A binder for the molecular chaperone DnaJ from Microvirga faced a mixed chemical problem. The site's helices presented aliphatic and aromatic side chains among acidic and basic ones, so covering the greasy surface also meant accommodating the charges around it.

The target sequence: MPHDRTSPYQERWDEVRRQRNQRERQQRQERARMDQQQRSESSVGADNIEALFAKGDQAILDWSATAADYSRFRVEDHHTDADAVQIVLLALNCMKDERDRAISLIQLLVSERKALRSHIATFHRLDTPAHRLYARVGLHEGCPNFVLQAARMAYRRALHPDGQPEQYRADAQRRFVEAEGVFEEIKRLRSR

The starting design, a 63-residue minibinder: MKKEMREIIESSKSPIEAAKKIIDMLQPPYDMFVDMVRIINTDPDVSDEEAEAAIDYLRRTFD

Here is the predicted structure of the unmutated complex.
Amino acid sequence: MPHDRTSPYQERWDEVRRQRNQRERQQRQERARMDQQQRSESSVGADNIEALFAKGDQAILDWSATAADYSRFRVEDHHTDADAVQIVLLALNCMKDERDRAISLIQLLVSERKALRSHIATFHRLDTPAHRLYARVGLHEGCPNFVLQAARMAYRRALHPDGQPEQYRADAQRRFVEAEGVFEEIKRLRSR
Amino acid sequence: MKKEMREIIESSKSPIEAAKKIIDMLQPPYDMFVDMVRIINTDPDVSDEEAEAAIDYLRRTFD
């Protein structure tokens, strides 16, 4: 990779100019409201991450559809000198506003990325091998030993193949062995 | 950008000619604003530091 990613952005940014104001805050507020709604559903996996990036793409497309169309600032030979100056000033003010909007969108994107990273870190912390192991038998790793033992006995009773109709015996045997393996691994973890 | 606009004004034979050149000068940087935002939005390898540098750069547009 070229020396990090700053080089292409620096070159482009050297050519960039202008704008900001109160519209910046309105766009941030609108995005923050949408982010709050999305946070309530943030427990879903990688498809939700891709959906969040697609949502940002739509916001950029919406922005570029409403952003400055500089053809409306066209100066033509029939304009007076005063009209030409006024057209330039209006275009420069528009560019200042669009620069400010770009800044607001980048700030929003950084905020969204930080929220996604925090969510992913939370998900990895909750989705540990130990947590998954206990969850396979309907428990969590903080459960007391007497609950663990009661659960183990319940699984033995419910899944013992000798207690099943013949048509379910193979499935029960498979599930019995699986559950016992899980409880043995839990026992091993707790004896550490 | 102030320097470039001053040079256009001083080198142009009329205010109409200068105005046309200044307006033409604005479109490519604006297109790059859109590209910058799009790249930051779509490229997960863009760091927060790179995005912050983009913001700092945009703030200096009219220096």
């Amino acid at each position: 990779m070229p020396h990090d990613r700053t080089s292409p952005y620096q070159e482009r940014w050297d050519e960039v100019r202008r704008q900001r104001n109160q519209r910046e805050r309105q766009q941030r507020q609108e995005r923050a409201r949408m982010d709050q709604q999305q946070r309530s559903e943030s427990s879903v996996g990688a498809d939700n991450i891709e959906a969040l990036f697609a949502k940002g793409d739509q916001a950029i497309l919406d922005w570029s559809a409403t952003a400055a169309d500089y053809s409306r600032f066209r100066v033509e030979d029939h304009h007076t000198d005063a009209d030409a100056v006024q057209i330039v000033l209006l275009a420069l003010n528009c560019m200042k506003d669009e620069r400010d909007r770009a800044i607001s969108l980048i700030q929003l994107l950084v905020s969204e990325r930080k929220a996604l990273r925090s969510h992913i870190a939370t998900f990895h912390r909750l989705d540990t091998p130990a947590h998954r192991l206990y969850a396979r038998v309907g428990l969590h790793e903080g459960c007391p030993n007497f609950v663990l033992q009661a659960a183990r006995m319940a699984y033995r009773r419910a899944l013992h193949p000798d207690g099943q109709p013949e048509q379910y015996r193979a499935d029960a045997q498979r599930r019995f062995v699986e559950a016992e393996g899980v409880f043995e691994e839990i026992k091993r973890l707790r004896s550490r | 950008m102030k320097k470039e606009m001053r040079e256009i004004i001083e080198s142009s034979k009329s205010p109409i000619e200068a105005a046309k050149k200044i307006i033409d000068m604005l479109q490519p940087p604006y297109d790059m604003f859109v590209d910058m935002v799009r790249i930051i939005n779509t490229d997960p390898d863009v760091s927060d530091e790179e995005a912050e540098a983009a913001i700092d750069y945009l703030r200096r547009t009219f220096d």

Every structure and effect on binding here came from a prediction model's assessment of the interface, not from measurement.

## Round 1: K20→E + I22→S

In the binder's second helix, K20 lay against target V75 and E76 and formed a salt bridge with D77, while I22 grazed target V88. Predicted affinity decreased sharply, and the starting design remained the running best.

In a shifted pose, S22 met V88, but E20 kept only V75. Placing a carboxylate beside an acidic loop was a plausible cause, although the serine may also have weakened the binder's core.

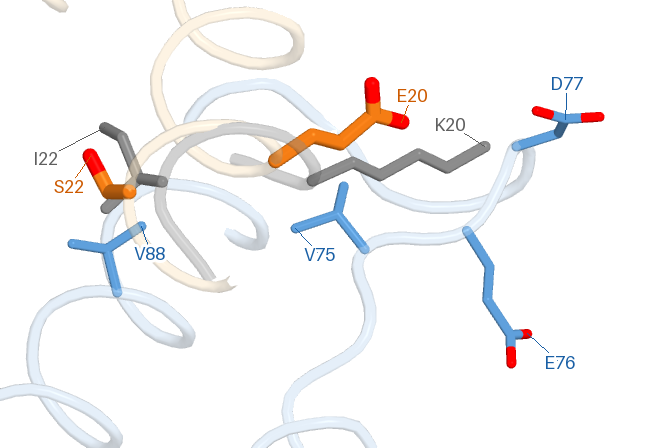
K20→E + I22→S near target V75, E76, D77 and V88, with old side chains gray, new ones orange and target residues blue. Only one of the repeated predictions is pictured each time, with dashes for its possible hydrogen bonds; the text goes by what most predictions agree on, which may be fewer bonds.

## Round 2: P29→K + V34→R

Binder P29 rested on target M95, and V34 on target W63 and S64. The modelled interface improved, making this the running best.

K29 retained M95, R34 lay along W63 and A67, and the pose moved, with binder Y30 now hydrogen-bonding to the backbone of target A68. Either substitution could have helped the helix settle.

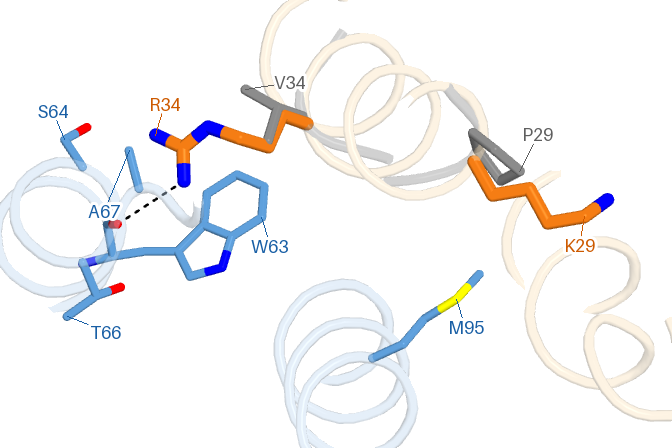
P29→K + V34→R near target W63, S64, A67 and M95, with the old binder overlaid on the new pose.

## Round 3: K20→N + Y30→W + M32→E

Binder K20 paired with target D77, Y30 touched target A67, A68, Y70 and E98, and M32 had no consistent partner. The combination was predicted to be harmful and was dropped.

N20 hydrogen-bonded to the backbone of V75, while E32 remained unengaged. W30 reached target W63, M95 and R99 but lost the A68 bond. The bulky indole may have fitted poorly despite its wider reach.

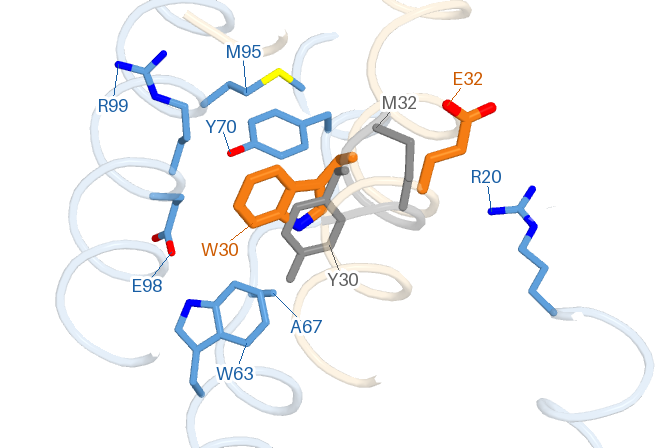
Y30→W + M32→E near target R20, W63, Y70 and M95, with the old binder overlaid.

## Round 4: I23→Y + V37→F + A54→G

Binder I23 sat against target F73 and V88, V37 nestled among target W63, A102, L105 and I106, and A54 brushed I106. The modelled interface deteriorated severely.

No reliable pose emerged, leaving no contacts to interpret. The aromatic rings may have crowded their sites, and glycine may have loosened the third helix.

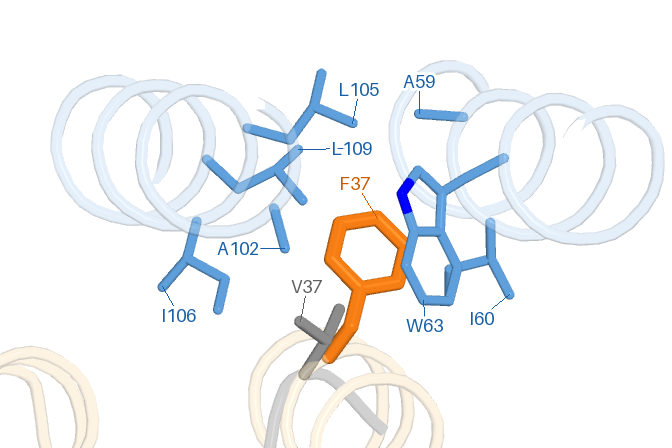
V37→F among target W63, A102, L105 and I106.

## Round 5: K29→D + F33→V + T61→S

Binder K29 touched target M95, F33 covered M95 and R99, and the loop residue T61 skimmed that same pair. These substitutions were predicted to be highly damaging.

D29 and V33 made only glancing contacts, S61 had no stable partner, and binder L26 lost M95 too. Uncovering this methionine probably sacrificed useful hydrophobic burial.

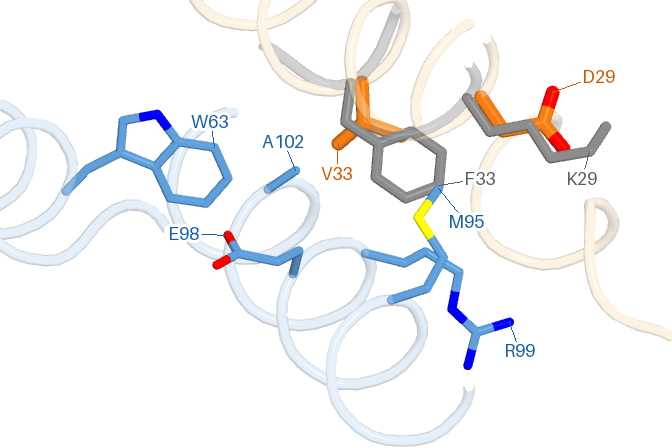
K29→D + F33→V near target M95, E98 and R99, with the old binder overlaid.

## Round 6: I16→E + P28→Y + D31→W

Binder I16 leaned on target V75 and H79, whereas P28 and D31 had no lasting contacts. Predicted affinity decreased.

The pose shifted, and neither new aromatic found a partner. E16 ended up near target D81, suggesting that nonpolar packing had been traded for charge repulsion.

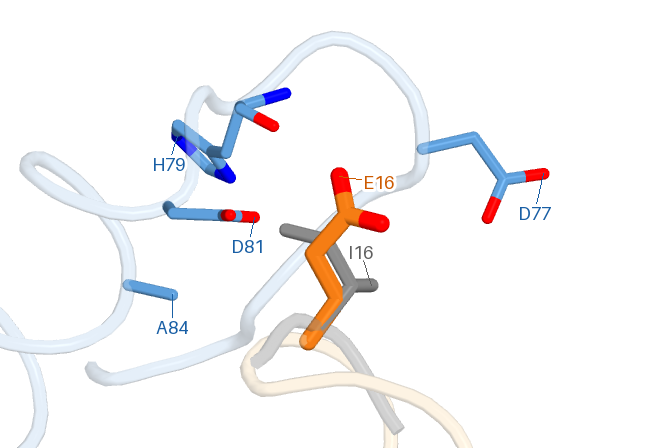
I16→E near target D77, H79 and D81, with the old binder overlaid.

## Round 7: I23→V + N41→L

Binder I23 contacted target F73 and V88, and N41, farther along the helix, met target L109. Together, the changes were predicted to be harmful.

V23 kept both partners and L41 added target I60, so the local contacts did not explain the result. Losses elsewhere may have mattered: binder I16 left target V75, and binder I40 left target L109 and R113.

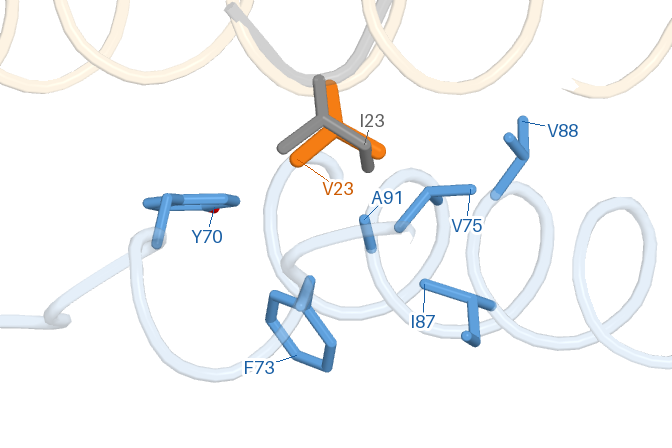
I23→V near target F73, V75 and V88, with the old binder overlaid.

## Round 8: A19→V + L26→Y + R59→L

Binder A19 faced target V75 and A84, and L26 lay among target Y70, A91, L92 and M95. The backbone of binder R59 hydrogen-bonded to target R99. A large decrease in predicted affinity followed.

The binder could not be placed with confidence. Extra bulk at position 19 or a buried hydroxyl at 26 might have been responsible, but neither was tested alone.

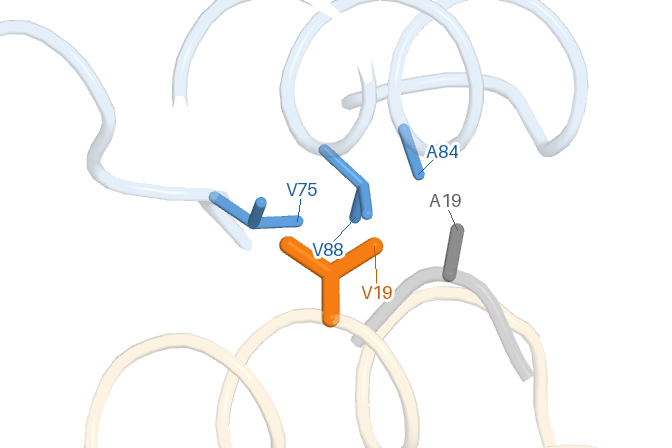
A19→V beside target V75, A84 and V88.

## Round 9: L26→F + V37→Y

Binder L26 occupied the patch around target L92 and M95, and V37 the one around target W63 and A102. The modelled interface deteriorated, leaving the round 2 design as the running best.

F26 kept the leucine's partners, while Y37 lost A102 and extended to target A59, I60 and L109. Binder M5 lost target L92, and binder Y30 its A68 bond, perhaps because the larger rings disturbed the surrounding fit.

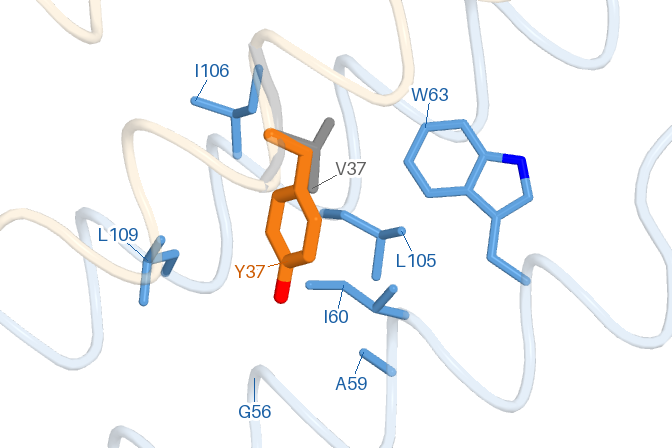
V37→Y near target I60, W63 and L109, with the old binder overlaid.

## Round 10: K20→N + Y30→A + N41→L

Binder K20 held its salt bridge to target D77, Y30 its hydrogen bond to target A68, and N41 its contact with target L109. Predicted affinity increased, and all three substitutions entered the running best.

In a shifted pose, N20 hydrogen-bonded to target R74 and the V75 backbone, A30 touched target Y70, and L41 spread across target D57, I60, L61 and L109. Binder D24 also gained a salt bridge with R74. K20→N and N41→L had each appeared in a rejected design, so the smaller residue at 30 may have allowed a seating that suited them.

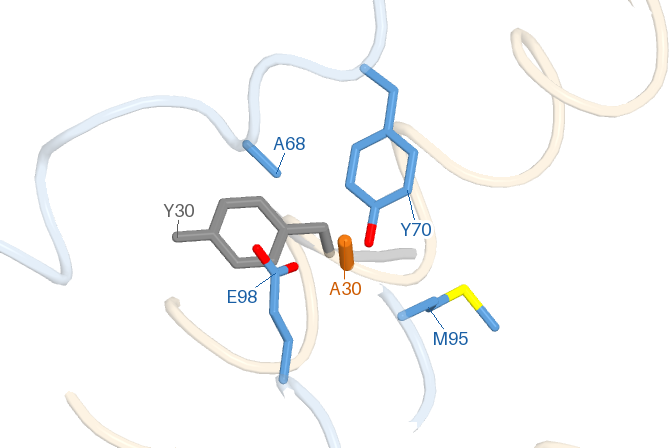
Y30→A near target A68, Y70, M95 and E98, with the old binder overlaid.

## Round 11: R38→Q + I55→V

Binder R38 touched target S64, while I55, in the third helix, lay on target I103, I106 and Q107. Predicted affinity was essentially unchanged, and the running best stood.

Q38 hydrogen-bonded to S64 and reached target L61, while V55 gave up Q107 but kept both isoleucines. Small gains and losses apparently balanced.

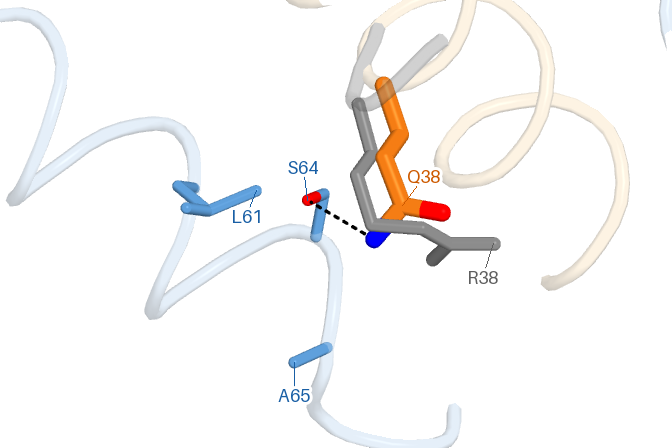
R38→Q beside target L61, S64 and A65.

## Round 12: I23→V + D35→E

Binder I23 now contacted target Y70, F73 and V88, and D35 formed salt bridges with target R20 and R23. The pair was predicted to be tolerated, but was not carried forward.

V23 retained the aromatic partners, and E35 lost both bridges. Those ion pairs may have contributed little, as is common where water competes for charges.

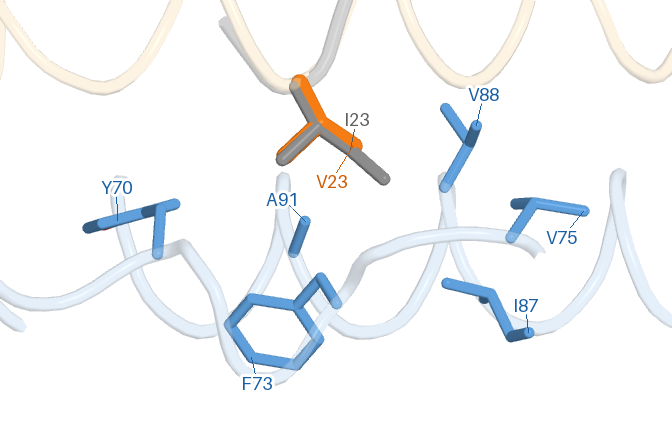
I23→V beside target Y70, F73 and V88.

## Round 13: M5→L + I55→V

In the binder's first helix, M5 touched target L92, while I55 again lay on target I103, I106 and Q107. The changes were predicted to be harmless, without displacing the running best.

L5 made no persistent contact, and V55 again shed only Q107. Both lost contacts therefore seemed peripheral.

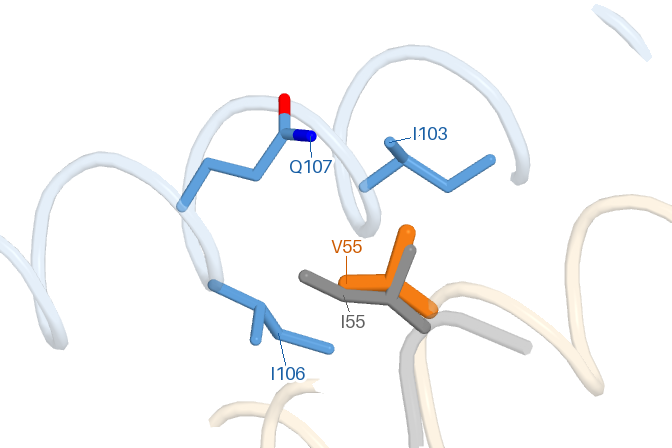
I55→V against target I103, I106 and Q107.

## Round 14: V46→P + L58→F

The backbone of binder loop residue V46 hydrogen-bonded to target R113. Binder L58 sat on target R99, A102 and I103, with its own backbone bond to R99. These substitutions were predicted to be damaging.

The pose moved and both hydrogen bonds disappeared, although P46 still touched R113 and F58 added target I106. A stiffer loop or a larger ring could have pushed the backbone out of alignment.

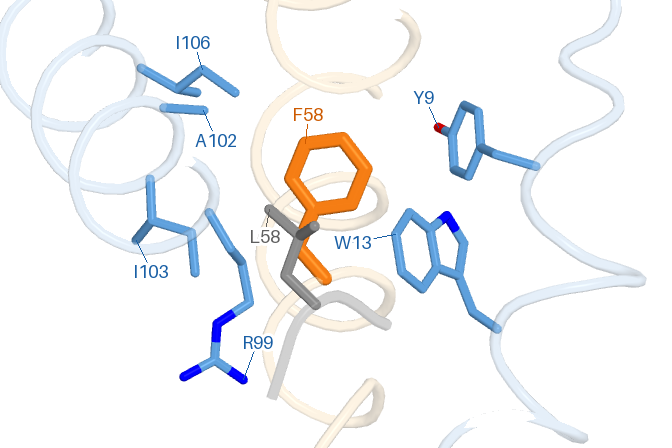
L58→F near target R99, A102, I103 and I106.

## Round 15: I23→L + Y57→A

Binder I23 met target Y70, F73 and V88. Y57, in the third helix, rested on target Q10 and W13 and hydrogen-bonded to D14 and R17. Predicted affinity decreased, and neither change was kept.

L23 exchanged Y70 for target I87, while A57 lost all the tyrosine's contacts. Removing the ring and hydroxyl seemed the likelier cause, though it was not isolated.

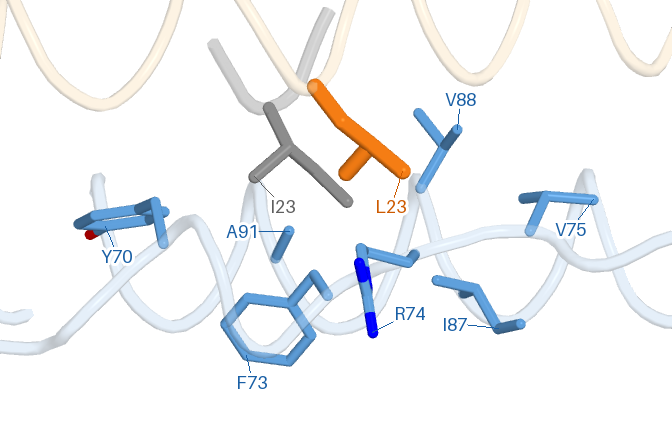
I23→L among target Y70, F73, I87 and V88.

## The overall best

The round 10 design finished best, with a modelled interface far better than the starting one and a confident pose. It carried K20→N + P29→K + Y30→A + V34→R + N41→L.

Its sequence: MKKEMREIIESSKSPIEAANKIIDMLQPKADMFRDMVRIILTDPDVSDEEAEAAIDYLRRTFD

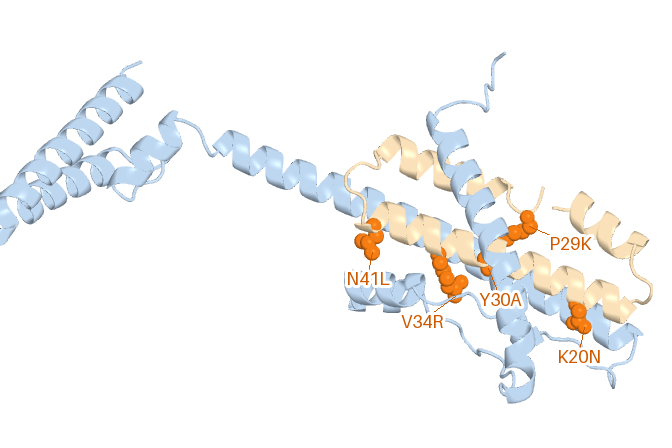
The final complex, with the target pale blue, the binder pale orange and side chains that differ from the start as orange spheres.

## What the predictions favored

The predictions favored a hydrophobic face on the binder's second helix: small A19, aliphatic I16, I23, L26 and V37, and aromatic F33 over target M95. Binder I55 and L58 covered the area around target I103, with valine tolerated at 55, and Y57 offered both a ring and a hydroxyl near target W13.

Predicted gains came in groups. Long, basic side chains at binder positions 29 and 34 formed one. The other combined a neutral hydrogen-bonding residue at 20, a small one at 30 and leucine at 41.

The predictions disfavored combinations that put acids at binder positions 16 or 20 near the target's acidic loop, shrank F33 or Y57, or added bulk at 19, 23, 26, 30, 37 or 58. Because every round changed several residues, each of these preferences remained an inference.